A tyrosine in a loop between two helices marks this site on Sigma-70 region 4 type 2, from Sporomusaceae. The helix before it offers lysines and aliphatic side chains, and the one after it carries two glutamates, an alanine and an isoleucine. The binder is a nanobody. All structures and outcomes here are computed, and none has been confirmed by experiment.

Target sequence: MITVRETKFDEYQYEEIANAIKQYQQVRSSLEYITTRLDRIGKTGARTAKEDLLCILVDIDQGIKCLTPRQKKVIVLLTQGYQYEEISAILGISSATAASHACQAFTRLTDYLNQRSKSIH

Starting nanobody: QVQLVESGGGSVQAGGSLRLSCVASGDISSIDTMGWFRQAPGKEREGVAALNSDGGPTYYADSVKGRFTVSLDNAKNTVYLQMNSLKPEDTALYYCAAFVIRDYSDGGLPVRSYWGQGTQVTVSA

The two are predicted to dock like this:
């Protein structure tokens, strides 16, 4: 018998995933800064923040692998810091099409991450 | 591996013309998109014009439509940007870029980019 009533806390929200993708490089850079500072000053509380950020990045990286080819192309370019107008130029698609793929990808990533959170309990 | 070298930048008065060139070398047969990007001081980089080899349309930013033309000379492996009716707002560092777009199911990167060093374009009033 399997029950999941104990894993009812913070689910990822679509907006959190969308923002993390759009700021992927900034989030990754912050982890490098946090690690460097912790090594210098003998950190304690920042380990918890670092672990949370690492889990989010690892989960996002895994979820990207499960996207459709069209969704993956748009998401990877977003994680590399490209704006939608640039993505339109790179992929030869309209901005509306790029935004549609992105929205579909954010939904799929959010669902993926929330399924993994339940499984890890 | 792809290498890109830009040339043709310089200073010109408003209303003038310049032609930028970008010579591609290396594994150029795998390139799916070549194009021009620009970045003015204090502004984000933006796409200017691009050619997509998969049959997609030529891309132009709204701010340059009707004034700029991107073209390819396959014999010279060279992409051009013809810039006419230049405005001071066109002042920027112009980069050539090439993109290899792949539909990998094996978890590899779906897009790889290659960039030139950039060529400065300055348009005086």
């Amino acid at each position: 018998m399997i029950t999941v009533r104990e894993t009812k806390f913070d689910e990822y929200q679509y907006e959190e995933i969308a923002n993390a993708i759009k700021q992927y490089q900034q989030v990754r850079s912050s982890l490098e800064y946090i690690t460097t500072r912790l090594d210098r000053i003998g950190k304690t509380g920042a380990r918890t923040a670092k672990e949370d950020l690492l889990c989010i990045l690892v989960d996002i990286d895994q979820g990207i692998k499960c996207l459709t080819p069209r969704q993956k192309k748009v998401i990877v370019l977003l994680t590399q810091g490209y704006q939608y107008e640039e993505i339109s130029a790179i992929l030869g698609i309209s901005s509306a099409t790029a935004a549609s793929h992105a929205c579909q990808a954010f939904t799929r990533l959010t669902d993926y991450l929330n399924q993994r959170s339940k499984s890890i309990h | 591996q792809v290498q890109l070298v830009e040339s043709g930048g310089g200073s010109v008065q408003a209303g003038g013309s310049l032609r930028l060139s970008c010579v591609a070398s290396g594994d150029i047969s795998s390139i799916d998109t070549m194009g021009w990007f620009r970045q003015a001081p204090g502004k984000e980089r933006e796409g200017v014009a691009a050619l997509n080899s998969d049959g997609g349309p030529t891309y132009y930013a709204d701010s340059v439509k009707g004034r700029f033309t991107v073209s390819l000379d396959n014999a010279k492996n060279t992409v051009y940007l013809q810039m006419n009716s230049l405005k001071p707002e066109d002042t920027a560092l112009y980069y050539c870029a090439a993109f290899v777009i792949r539909d990998y199911s094996d978890g590899g990167l779906p897009v790889r980019s290659y960039w030139g060093q950039g060529t400065q374009v300055t348009v005086s009033a």

Numbering runs sequentially along each chain, with no antibody scheme. At the start, the target's loop tyrosine, Tyr82, lies against binder Phe99 and Trp115, while target Ile90 meets binder Thr33, Phe37 and Phe99. Each variant is compared with its parent, the best design so far.

What does Leu109→Val do in the binder's CDR3? The variant ranks far higher and becomes the parent. Leucine only grazes target Val76, whereas valine rests against Lys72 and Lys73. Nearby, the backbone of binder Gly107 gains a hydrogen bond to Lys72, and binder Val111 takes over from Pro110 against Val76. The shorter, beta-branched side chain probably lets the loop settle along the hydrocarbon stems of the lysines.

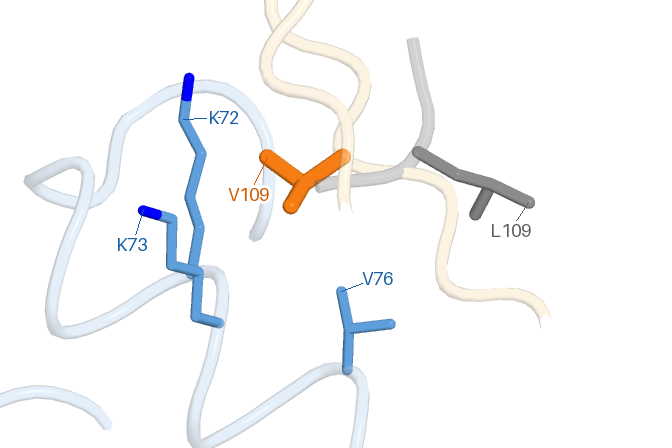
Leu109→Val, with the old side chain in gray, the new one in orange and target Lys72, Lys73 and Val76 in blue. In every panel, a dashed line is a polar contact in that particular model; a bond that most other predictions lack is treated as absent in the text.

How does Tyr59→His/Val109→Trp fare? Its predicted effect is strongly negative. In the parent, Tyr59 of CDR2 covers target Ser88 and Ala89, and Val109 meets the two lysines. The variant cannot be placed reliably. Tryptophan may be too bulky, but neither swap is tested alone.

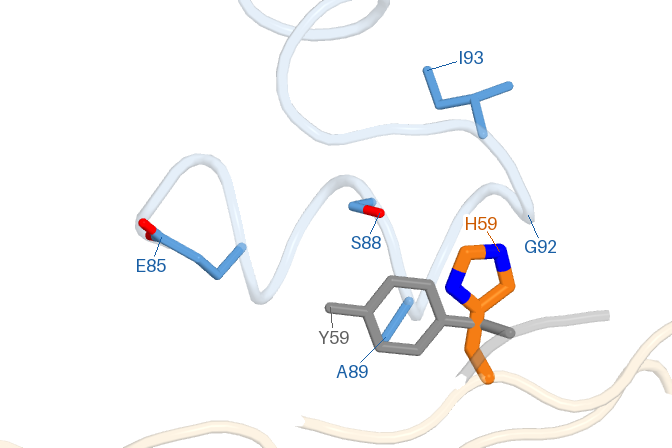
Tyr59→His near target Glu85, Ser88 and Ala89.

What follows from Thr33→Tyr in CDR1? This swap is predicted to destabilize the complex greatly. Threonine touches target Ile90 and hydrogen-bonds to its backbone. No trustworthy pose emerges with tyrosine, whose ring plausibly needs more room than this spot offers.

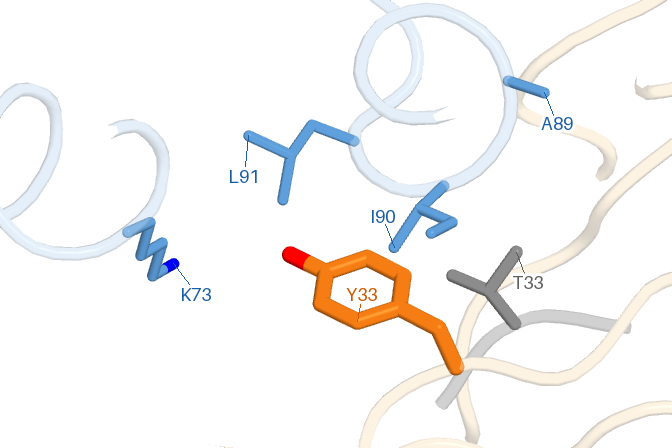
Thr33→Tyr with target Ala89, Ile90 and Leu91.

And Phe99→Leu in CDR3? The variant is far inferior by the score. The parent's ring spans target Tyr82 and Ile90. With leucine the binding geometry is uncertain, which suggests that hydrophobic character alone cannot replace the fit of phenylalanine.

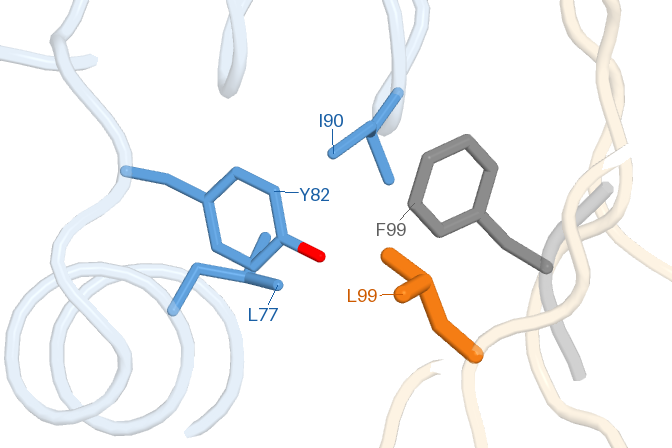
Phe99→Leu among target Leu77, Tyr82 and Ile90.

Where does Ser113→Asn, also in CDR3, leave the design? It ranks far lower. Serine hydrogen-bonds to target Tyr82, and asparagine keeps that bond while adding one to Gln80. Elsewhere, binder Ala50 loses contact with target Ala89. The longer side chain may shift the binder, though the contacts do not fully explain so large a drop.

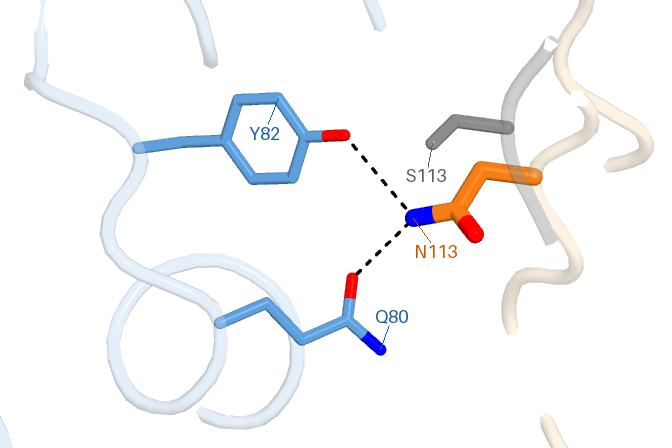
Ser113→Asn beside target Gln80 and Tyr82.

What comes of Val111→Ala/Ser113→Tyr? The predicted effect is large and negative. Binder Val111 lies against target Val76 and Leu77, with its backbone bonded to Gln80, while Ser113 bonds to Tyr82. The variant has no dependable pose. Lost hydrophobic cover at 111, crowding at 113 or both could be responsible.

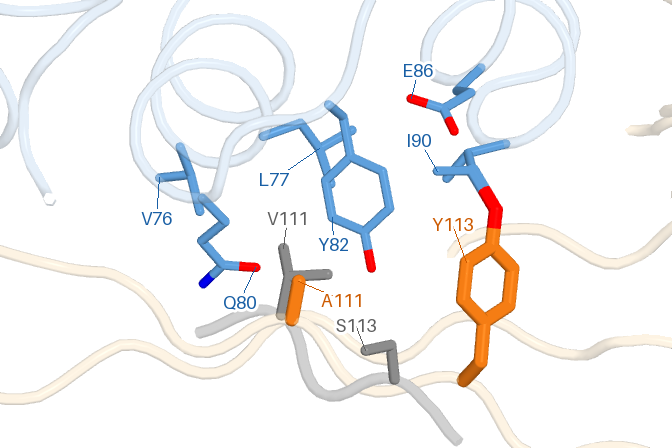
Val111→Ala/Ser113→Tyr with target Val76, Leu77, Gln80 and Tyr82.

How does CDR3 respond to Gly107→Asp? The swap is predicted to destabilize the complex. Glycine's backbone hydrogen bond to target Lys72 disappears, and aspartate merely brushes Lys65. An acid might seem suited to these lysines, but no salt bridge forms, and the loop may need glycine's flexibility.

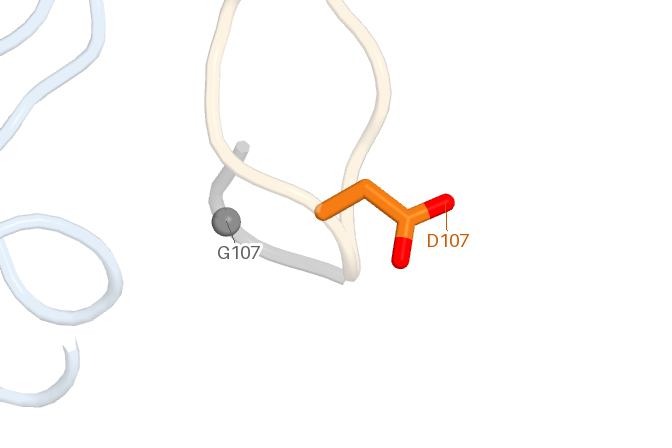
Gly107→Asp, with the old binder laid onto the new pose and no target residue close enough to draw.

What about Asp103→Glu/Val111→Ile? This variant is superior by the score, and both swaps carry forward. Binder residue 103 stays at the fringe, near target Pro69. Isoleucine at 111 retains the contacts with Val76 and Leu77 and the backbone bond to Gln80, and also reaches Lys73. That fuller packing is the likelier cause, although the two swaps are not separated.

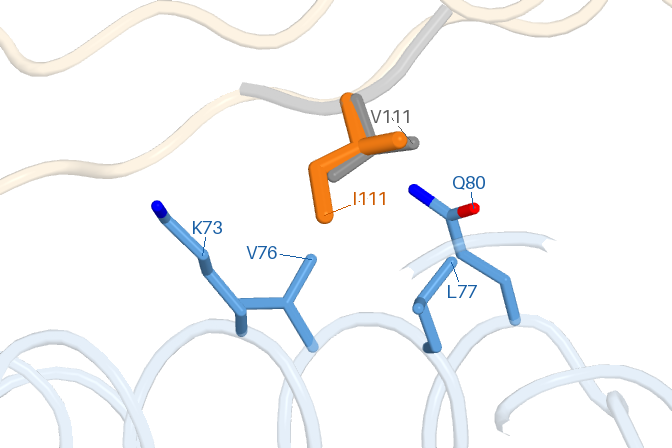
Val111→Ile against target Lys73, Val76, Leu77 and Gln80.

What happens with two acids, Thr33→Glu/Val109→Asp? The design ranks far lower. In the parent these positions lean on target Ile90 and Lys72 respectively, but the variant finds no convincing placement. Burying a carboxylate is costly, and that may outweigh any attraction to the lysines.

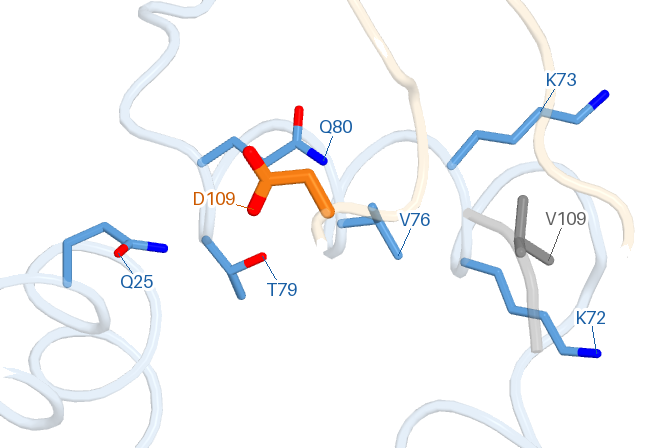
Val109→Asp, with the variant laid onto the earlier pose near target Lys72, Lys73 and Val76.

How does Thr33→Leu compare with the parent? It is inferior by the score. Leucine still touches target Ile90 but has no hydroxyl to bond with its backbone, and binder Ala50 parts from target Ala89. The larger side chain may push this face of the binder away, so the missing bond need not be the cause.

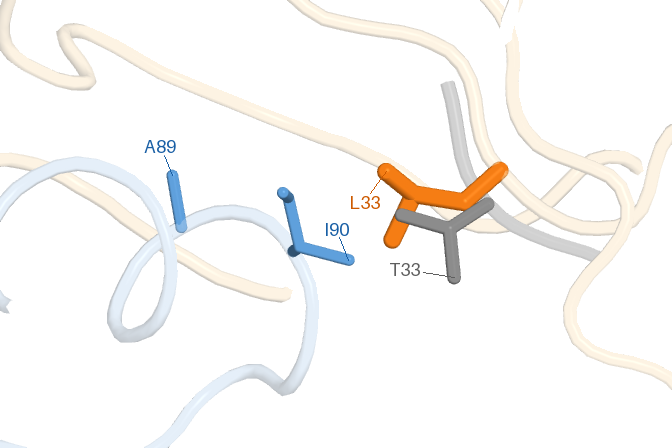
Thr33→Leu next to target Ala89 and Ile90.

What is the effect of Phe99→Tyr/Asp106→Thr? The pair is predicted to destabilize the complex severely. Binder Asp106 hardly reaches target Lys65, whereas Phe99 sits against Tyr82 and Ile90. An added hydroxyl in that nonpolar contact is a reasonable suspect, but with two swaps and no reliable pose the cause stays open.

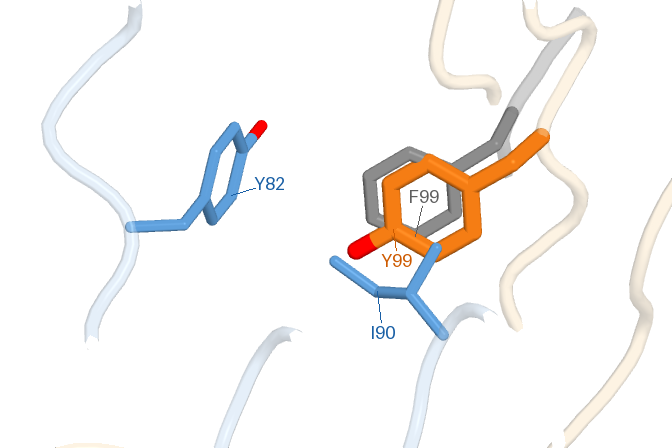
Phe99→Tyr with target Tyr82 and Ile90.

Where does Ala50→Val/Glu103→Tyr land? It ranks far below the parent. Valine in CDR2 keeps alanine's contact with target Ala89, and tyrosine only skims Pro69. However, binder Thr33 loses both its packing and its hydrogen bond with Ile90, and framework Gly47 loses a backbone-to-backbone bond with target Glu85. Extra bulk at 50 could be wedging the surfaces apart, though the swap at 103 may contribute.

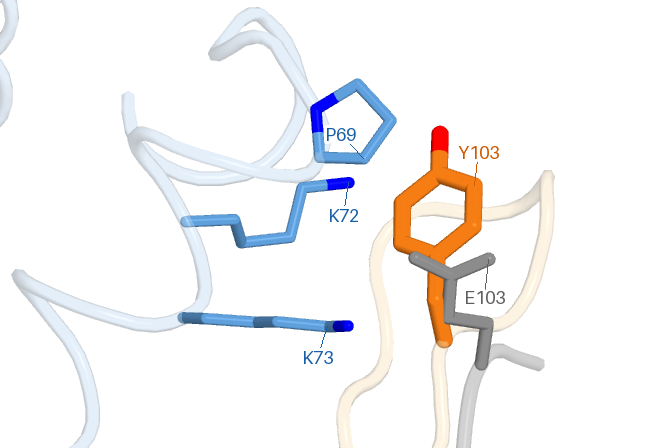
Glu103→Tyr near target Pro69, Lys72 and Lys73.

What does Tyr59→Phe/Ile101→Tyr bring? The predicted effect is negative. Phenylalanine covers target Ser88 and Ala89 as tyrosine does. Binder residue 101 leaves target Lys73 to lie against Ile90 and bond to its backbone, while binder Ala50 comes away from Ala89. The new bond apparently fails to repay what the pair gives up.

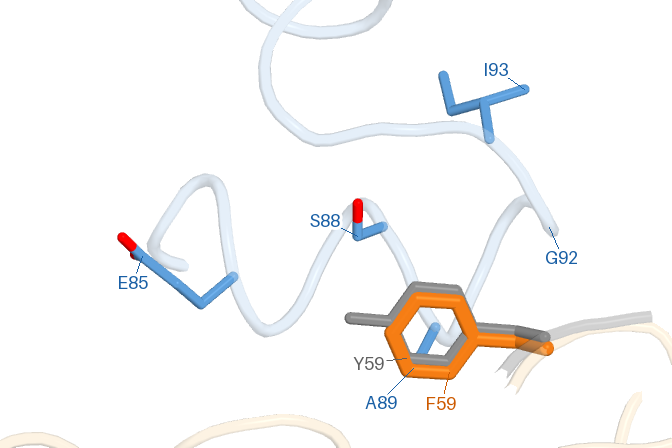
Tyr59→Phe beside target Ser88 and Ala89.

How does Thr33→Val/Val109→Ile turn out? It ranks about level, and the parent stays. Valine keeps the contact with target Ile90 without the hydrogen bond, and isoleucine touches Lys73 as well as Lys72. Both swaps preserve beta branching, so each may be tolerated, or a gain at one may offset a loss at the other.

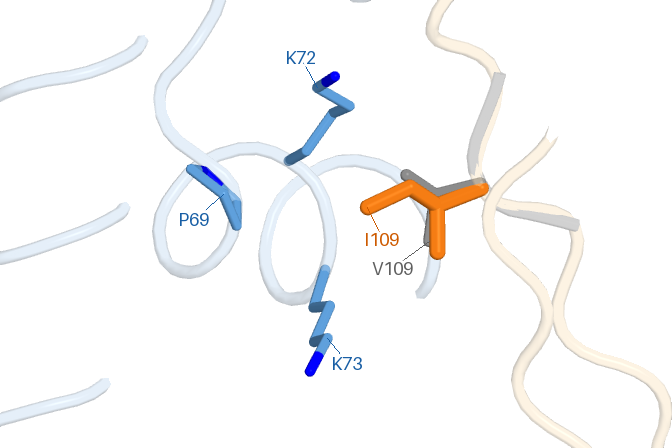
Val109→Ile with target Pro69, Lys72 and Lys73.

What results from Tyr59→Trp/Ser113→Phe? By the score, the variant is far inferior. The parent's Tyr59 rests on target Ser88 and Ala89, and its Ser113 makes a bond to Tyr82 that a phenyl ring cannot. Both replacements are larger and might crowd the interface, but the pose is too uncertain to tell.

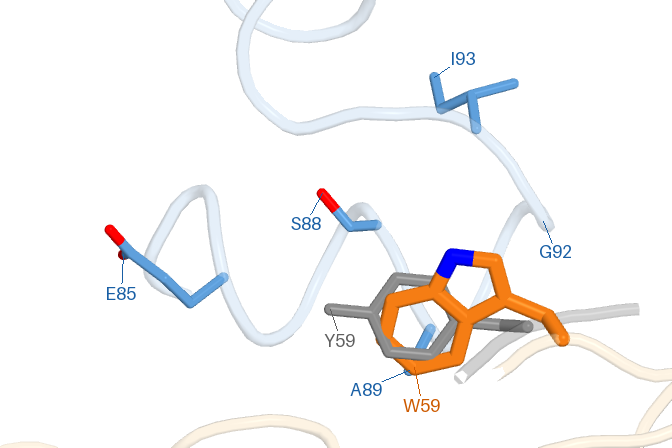
Tyr59→Trp, with the variant laid onto the earlier pose near target Glu85, Ser88 and Ala89.

How does the design take Tyr59→Glu/Ile111→His? The predicted effect is sharply negative. Glutamate replaces the ring over target Ser88 and Ala89 with a charge near Glu85, and histidine puts a polar ring where isoleucine meets Val76 and Leu77. Either mismatch could matter, though no credible pose is available to check.

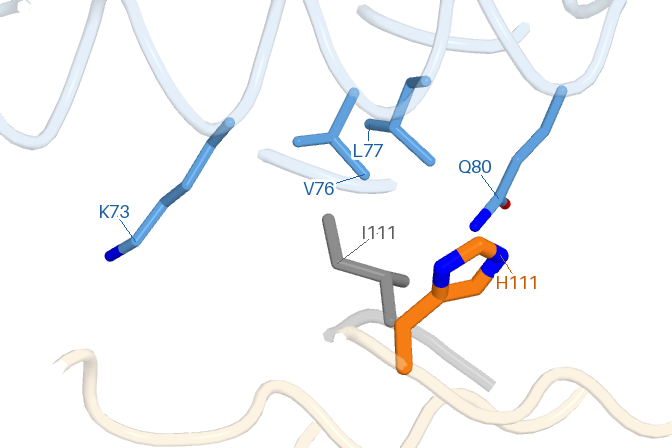
Ile111→His, with the variant laid onto the earlier pose near target Lys73, Val76, Leu77 and Gln80.

The best design overall carries Asp103→Glu/Leu109→Val/Val111→Ile. It ranks far higher than the start, and its interface is predicted with moderate confidence.

Its sequence: QVQLVESGGGSVQAGGSLRLSCVASGDISSIDTMGWFRQAPGKEREGVAALNSDGGPTYYADSVKGRFTVSLDNAKNTVYLQMNSLKPEDTALYYCAAFVIREYSDGGVPIRSYWGQGTQVTVSA

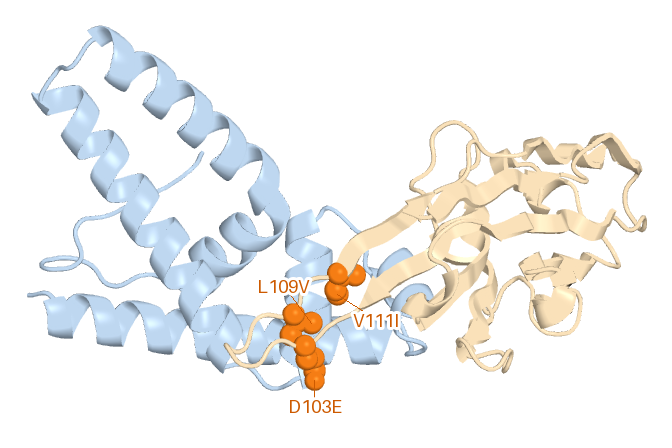
The whole final complex, with the target in pale blue, the binder in pale orange and the side chains that differ from the start as orange spheres.

Against this target, the predictions favor beta-branched hydrophobic side chains in CDR3 along the helix bearing Lys72, Lys73, Val76 and Leu77. Valine at binder position 109 has the clearest support, and isoleucine at 111 is favored in company with glutamate at 103. Backbone hydrogen bonds from binder Gly107 to target Lys72, and from Ile111 to Gln80, accompany that packing.

Around target Tyr82, Ala89 and Ile90, the predictions favor keeping the binder's phenylalanine at 99, serine at 113 and a compact residue such as threonine at 33. Binder Ala50 and Tyr59 also stay, though they are varied only in pairs. Framework Phe37, Gly47 and Trp115, along with Arg45 and its salt bridge to target Glu86, contribute to the modelled interface but go untested.

The predictions disfavor extra bulk at binder positions 33 and 113, and the paired swaps that put a charge or a ring at 109 or 111. They also caution against adding a hydrogen bond at the expense of existing packing.